# Designing a minibinder for an HxlR family regulator

The target is an HxlR family transcriptional regulator from Bacillales.

Target sequence: MSKLNTGINIFMSVVGGKWKCLILYFLNLQPRRTKDFYTLMPTITQKVLTEQLKQLEEAGLVKREVYKEIPPKVEYSLTKLGLTFVPVLNTMCDWGNSYAVTQDIETNDNYCCHDKTT

Starting binder sequence: SSLAEMLKGEPLDEEVLALFEEMLSFVEEARRILKAPGEGSPETRRFIEKFERLIEQLREAIAYIRAELAS

Modelled complex:
């Protein structure tokens, strides 16, 4: 069984598809630095992650901010447009969590939050 | 509020459209998998209903985006 199984990861493994939906989901939980994504999605390569974040930024779904500190901090977060995907992503995650129970798959819910249910 | 209402006033382009279409494709495939013969638990049927509602919302959002891009 996979060691990093959130509901959204389980959903995407069943139906196919990967990085943009996962990135958007994790950014809805909190702003993230590039290094955080390697823990959340351990099979992603640096090249692919950089390409996905750039495409999401160019589409206006994700914003990249540089904070002046030492060393400089770069954070990614969702834009208002990016938030339009959240209801879809939450439903995918809920299904994946339910599916995991039926398949006796361990989940790591450290970053899985469903407090936005309106 | 519906997905289409959340999109009003937002900057839209072909890449946003493509991602919504990709999400629709994922959800339609999930629904197809859940409707496969021999998978009729009450919990599964509840998720089929959720995915059907979501498909409707995604189609409405896609229609809205396409109309905005055409204008």
């Amino acid at each position: 069984m996979s060691k990093l199984n959130t509901g959204i990861n389980i959903f995407m493994s069943v139906v196919g598809g990967k990085w943009k939906c996962l990135i958007l989901y994790f950014l809805n939980l909190q702003p993230r630095r590039t290094k955080d994504f390697y823990t959340l999605m351990p099979t992603i390569t640096q090249k692919v992650l950089t390409e996905q974040l750039k495409q999401l930024e160019e589409a206006g779904l994700v914003k990249r901010e540089v904070y002046k500190e030492i060393p400089p901090k770069v954070e990614y977060s969702l834009t208002k447009l990016g938030l339009t995907f959240v209801p879809v992503l939450n439903t995918m995650c809920d299904w994946g969590n339910s599916y995991a129970v039926t398949q006796d798959i361990e989940t790591n819910d450290n970053y899985c939050c469903h407090d936005k249910t309106t | 509020s519906s997905l289409a209402e959340m999109l009003k006033g937002e900057p839209l382009d072909e890449e946003v459209l493509a991602l919504f279409e990709e999400m629709l494709s994922f959800v339609e495939e999930a629904r197809r998998i859940l409707k496969a013969p021999g998978e009729g638990s009450p919990e599964t049927r509840r998720f089929i209903e959720k995915f059907e509602r979501l498909i409707e919302q995604l189609r409405e959002a896609i229609a809205y985006i396409r109309a905005e891009l055409a204008s």

All structures and binding outcomes here are computational predictions, and none has been measured.

## 1. M6Q/L54Y

In the starting binder, our first template, M6 in helix 1 rests on target T84, and L54 in helix 3 lies against target V88 and T91. How does M6Q/L54Y fare?

Result: The mutant is strongly disfavored by the calculation, and no reliable pose emerges. Both changes put polar groups on former nonpolar side chains, and tyrosine adds bulk, but either could be responsible.

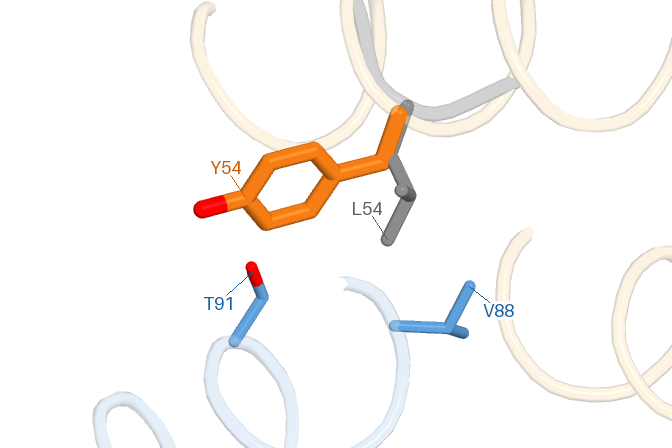
L54Y on the template's pose near target V88 and T91, with the old side chain gray, the new one orange and target residues blue. Here and below, any dashes link polar atoms that lie close in one sampled model; the description keeps to bonds found in a majority of the models.

## 2. A30L

Binder A30, in helix 2, touches target F11. What does the larger side chain of A30L do?

Result: Predicted affinity decreases, and the binder's placement becomes uncertain. Leucine may not fit among its present neighbors.

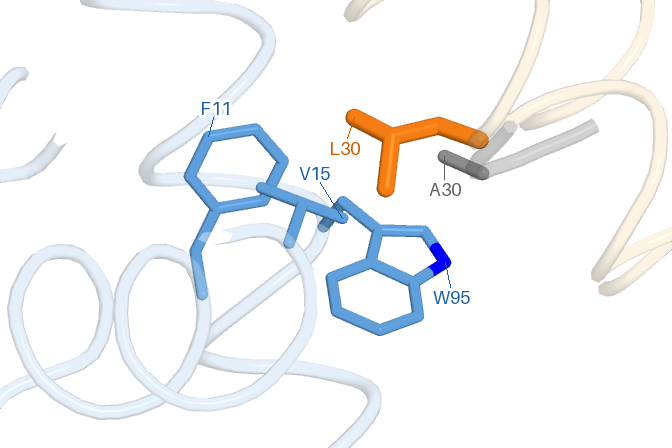
A30L beside target F11, V15 and W95.

## 3. L58S

Binder L58, in helix 3, sits against target V88. What happens with the small, polar serine of L58S?

Result: The mutant is expected to be a much weaker binder, with no dependable pose. Serine probably leaves V88 without a hydrophobic partner.

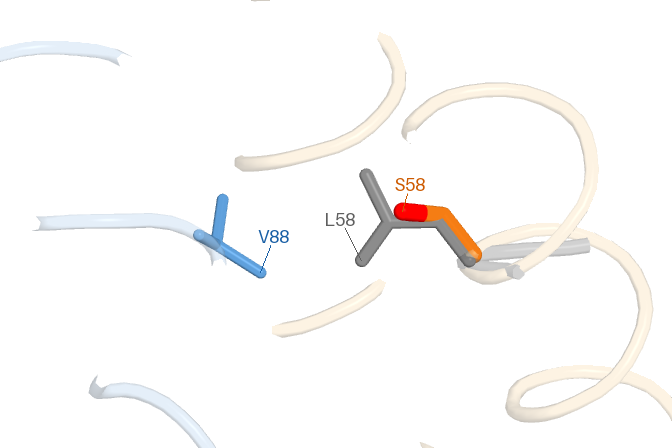
L58S, overlaid on the template's pose, with target V88.

## 4. E10Q

E10, in the binder's first loop, lies against target K80 and L81 and forms a salt bridge with K80. How does E10Q, similar in shape but neutral, compare?

Result: It scores far below the template, and its position is unresolved. Losing the attraction to K80 likely contributes.

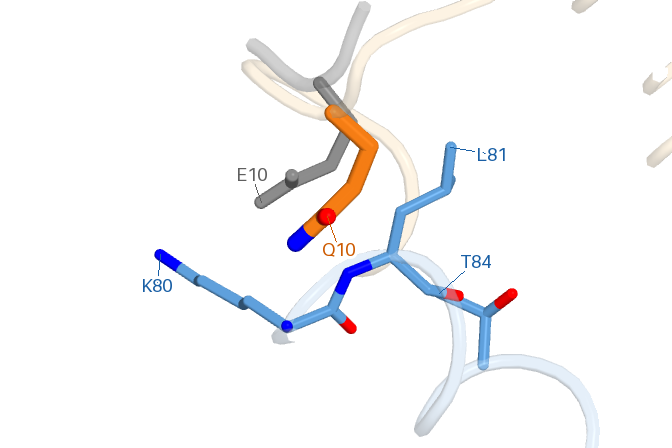
E10Q on the template's pose near target K80, L81 and T84.

## 5. E10D

E10D keeps the charge that pairs with target K80 but shortens the side chain lying along target L81. What follows?

Result: Predicted affinity drops sharply, without a trustworthy pose. Negative charge alone is apparently insufficient, and glutamate's reach or nonpolar stem may matter too.

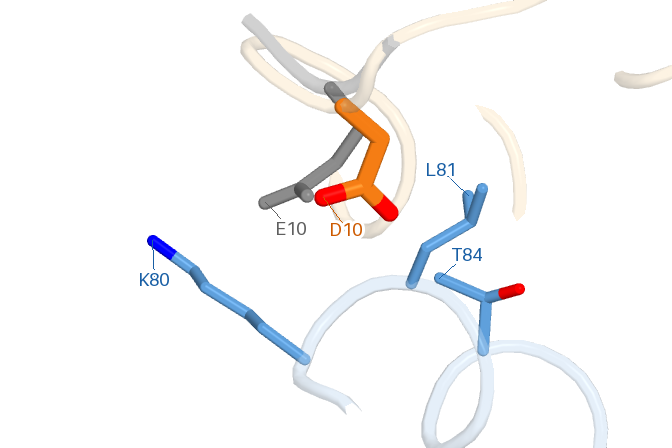
E10D, placed on the template's pose, with target K80, L81 and T84.

## 6. L54M

L54M replaces the binder's branched leucine at target V88 and T91 with a flexible, still hydrophobic chain. How is it received?

Result: The calculation heavily disfavors it and finds no convincing pose. The site seems to depend on leucine's shape as well as its hydrophobicity.

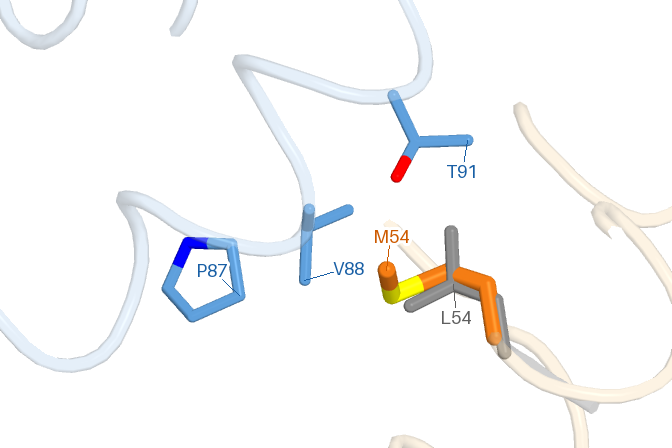
L54M on the template's pose beside target P87, V88 and T91.

## 7. F26M/A30L

In binder helix 2, F26 contacts target G17 and C21, while A30 meets target F11 one turn along. What does F26M/A30L do?

Result: The pair is predicted to boost binding greatly and becomes the template. M26 reaches target F11, M12, V15, K18 and M92, while L30 touches F11, V15 and W95.

Since A30L alone was disfavored, flexible methionine may let leucine settle into this hydrophobic patch. F26M is not tested alone, so its own share is unknown.

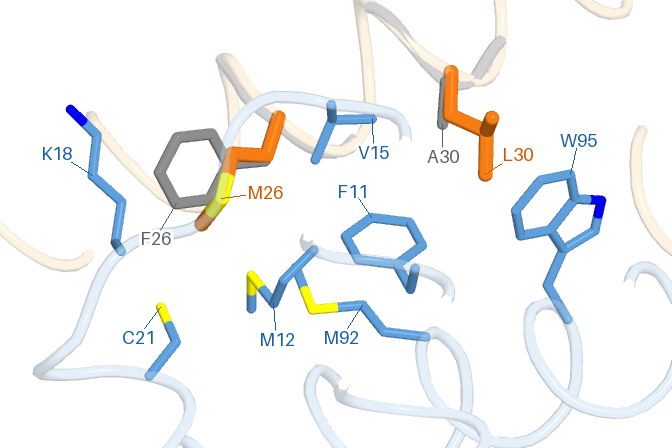
F26M/A30L among target F11, M12, V15, K18, C21, M92 and W95.

## 8. D13S

Binder loop residue D13 only grazes target E58 and A59. What is the effect of D13S?

Result: Predicted affinity increases, and S13 joins the template. It merely brushes A59, so contacts do not explain the gain. Removing a negative charge near E58 may ease repulsion.

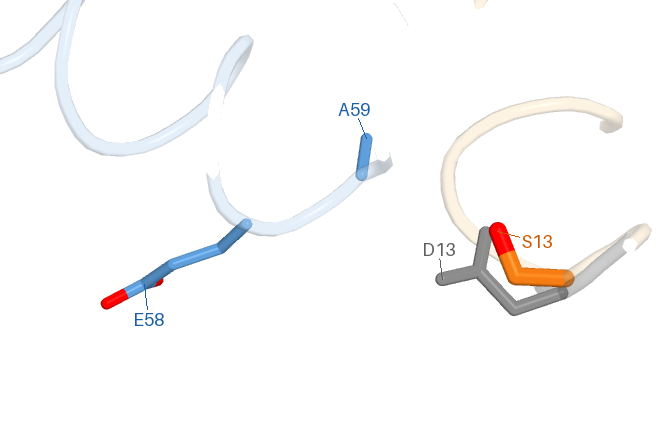
D13S near target E58 and A59.

## 9. E10K/L30N

Binder E10 pairs with target K80 and touches L81, while binder L30 meets target F11, V15 and W95. How does E10K/L30N compare?

Result: The mutant scores far below the template and cannot be placed with confidence. Lysine could repel K80, and polar asparagine could suit the hydrophobic patch poorly, but their effects cannot be separated.

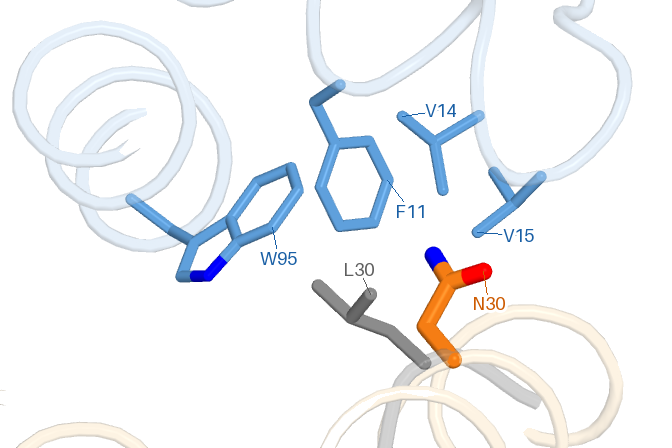
L30N on the template's pose with target F11, V14, V15 and W95.

## 10. F51M

The ring of binder F51, in helix 3, lies against target T91 and W95. What happens with F51M?

Result: A weaker binder is expected. M51 keeps W95 but loses T91. Binder I33 gains target W95 and Y99, and L30's backbone hydrogen-bonds to W95, but binder M23 loses target L89, and M26 loses M12 and V15. The ring may help hold helix 2 in position.

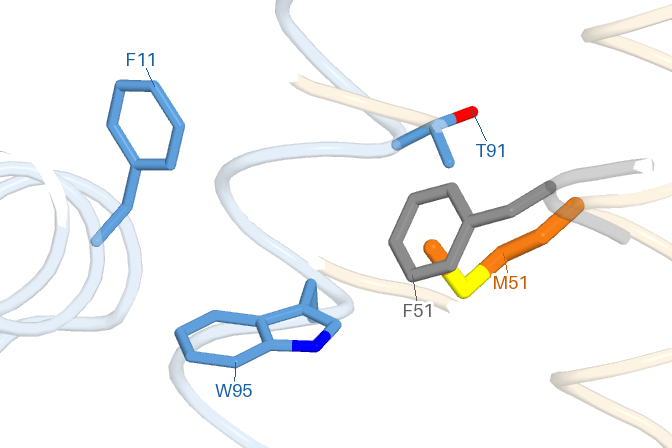
F51M beside target F11, T91 and W95.

## 11. L3I/E10D

Binder L3, in helix 1, rests on target P87, and binder E10 engages target K80 and L81. What comes of L3I/E10D?

Result: The pair is predicted to diminish binding greatly. I3 only skims target T84, P87 and V88. D10 keeps the salt bridge and L81 contact, and binder E15 gains target A59.

E10D was already disfavored in the earlier template, so the loss cannot be pinned on L3I. An intact salt bridge does not guarantee a favorable prediction.

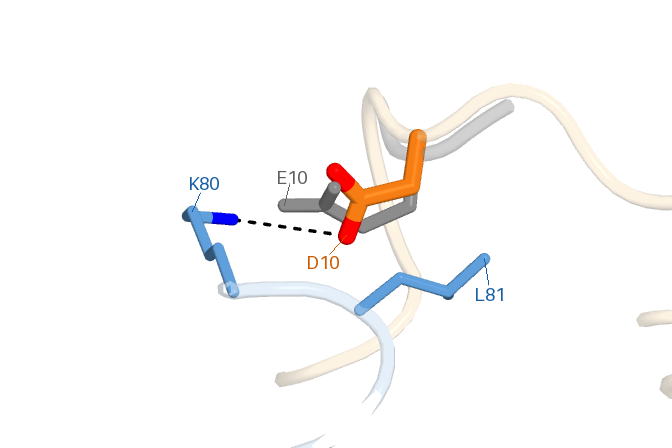
E10D with target K80 and L81.

## 12. L3E

L3E puts a charge where the binder's leucine covers target P87. How does the calculation respond?

Result: The mutant is strongly disfavored and has no reliable pose. Proline's nonpolar ring probably offers a carboxylate little to make up for lost water.

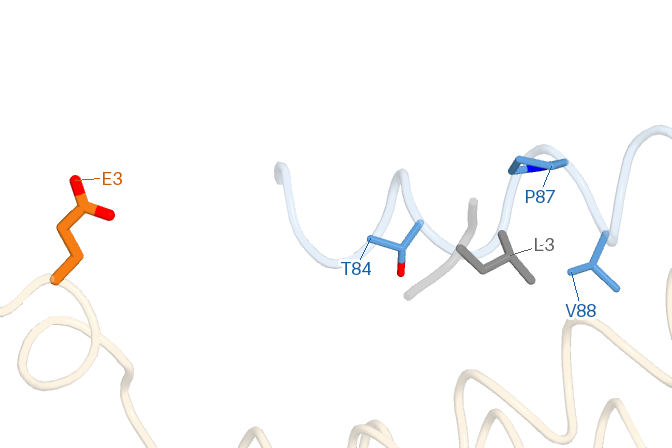
L3E, overlaid on the template's pose, near target T84, P87 and V88.

## 13. F47W

Binder F47, in helix 3, contacts target D94, W95 and S98. What does the larger ring of F47W do here?

Result: The change is predicted to boost binding and is carried forward. W47 keeps those contacts and adds a hydrogen bond to S98. Tryptophan, with a broad face and a ring NH, likely suits this partly polar surface.

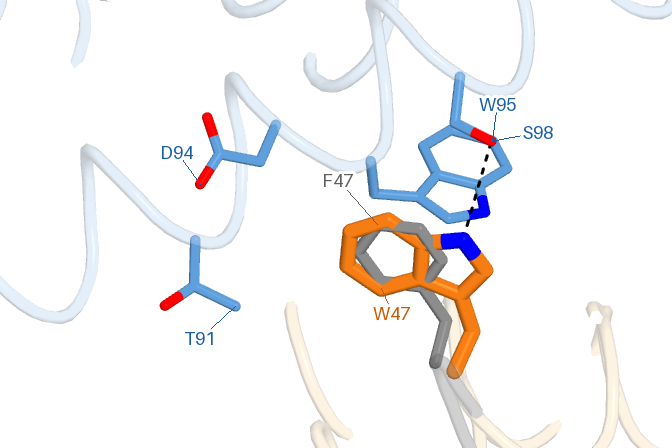
F47W with target T91, D94, W95 and S98.

## 14. M6Y

Binder M6 rests on target T84. How does an aromatic ring, M6Y, fare there?

Result: Predicted affinity decreases. Y6 still meets T84, but binder L3 loses target V88 and binder F20 loses T84. The rigid ring may nudge its neighbors out of place.

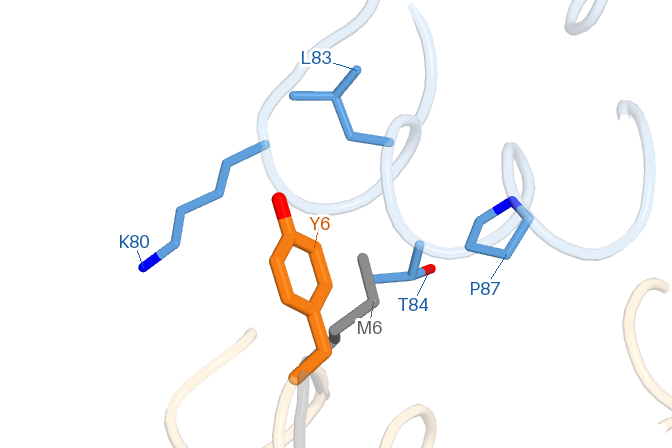
M6Y near target K80, L83, T84 and P87.

## 15. L54F

L54F enlarges the binder's hydrophobic side chain facing target V88 and T91. What is the outcome?

Result: It scores far below the template. F54 keeps both partners and adds target P87, while binder L3 loses V88. Together with L54M, this suggests a space closely fitted to leucine, where touching more of the target need not help.

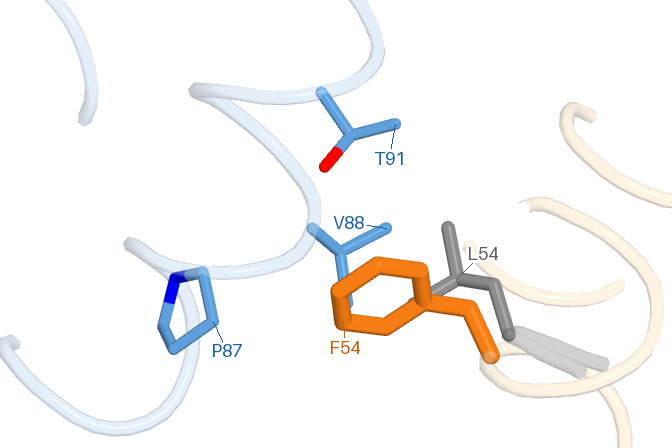
L54F against target P87, V88 and T91.

## 16. E22T

Binder E22, in helix 2, makes only glancing contact with target K18. What does E22T do?

Result: It is predicted to diminish binding, and T22 has no persistent target contact. A loose attraction to K18 may be lost, or threonine may support the helix less well.

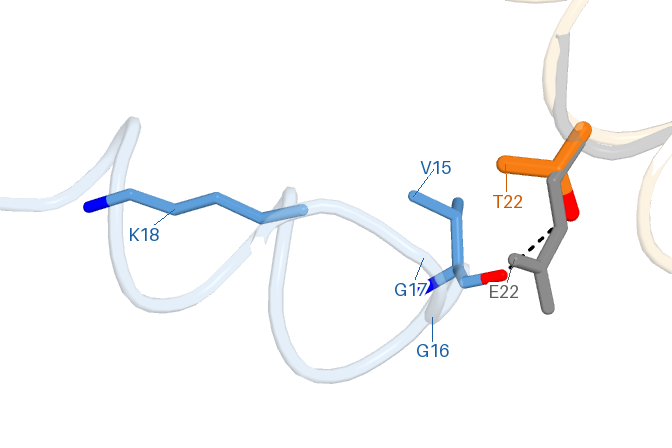
E22T near target V15, G16, G17 and K18.

## 17. E10V

E10V places a small hydrophobic residue where the binder's glutamate touches target L81 and bridges to K80. How does it compare?

Result: The mutant is expected to be a weaker binder. V10 touches both residues without the salt bridge. Binder V16 gains target L81, while binder F20 loses target T84.

Nonpolar packing may partly compensate for the missing charge. The penalty is milder than for E10Q or E10D, though those were compared with an earlier template.

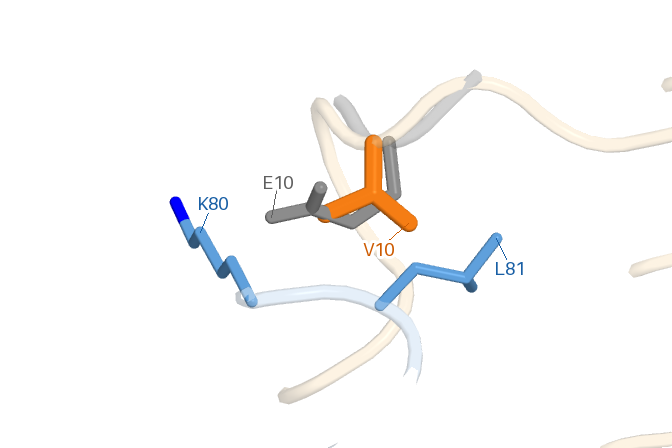
E10V beside target K80 and L81.

## 18. L58V

L58V shortens the binder's side chain at target V88 while keeping it hydrophobic. What happens?

Result: Predicted affinity is essentially unchanged, and the template keeps L58. V58 only brushes V88, binder L3 loses V88, and binder V27 gains target M92. Set beside L58S, this suggests that hydrophobicity matters more here than exact size.

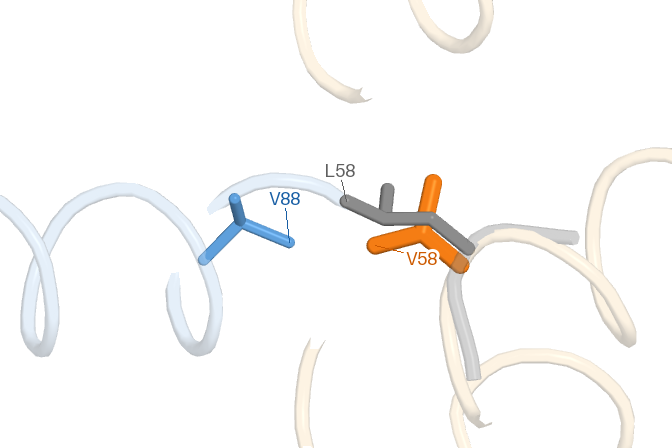
L58V with target V88.

## The best design

The best design carries D13S/F26M/A30L/F47W. It is expected to be a much stronger binder than the start, and its interface is modelled with confidence.

Final binder sequence: SSLAEMLKGEPLSEEVLALFEEMLSMVEELRRILKAPGEGSPETRRWIEKFERLIEQLREAIAYIRAELAS

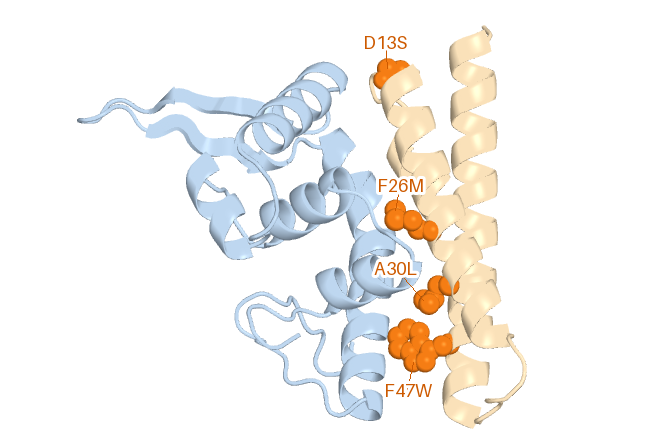
The final complex, with the target pale blue, the binder pale orange and the changed side chains as orange spheres.

## What this target wants

The predictions favor a largely hydrophobic binding face. In helix 2, they favor M26 and L30 together, covering target F11, M12, V15, C21, M92 and W95. Binder L19, F20 and M23 meet target F85, though no mutant tests them.

In helix 3, the calculation prefers tryptophan at 47 for packing and hydrogen bonding to target S98, phenylalanine at 51 against W95, and leucine at 54 against V88 and T91. Position 58 accepts leucine or valine.

Toward the binder's N-terminus, it favors L3 on target P87, M6 on T84, and glutamate at 10 against K80 and L81. At the edges, it prefers serine to aspartate at 13, near target E58, and glutamate to threonine at 22, near target K18.

The predictions argue against charge at binder position 3, serine at 58, aromatic bulk at 6 or 54, and L30 while F26 remains. Even conservative changes such as E10D and L54M are strongly disfavored, so shape appears to count alongside charge and hydrophobicity.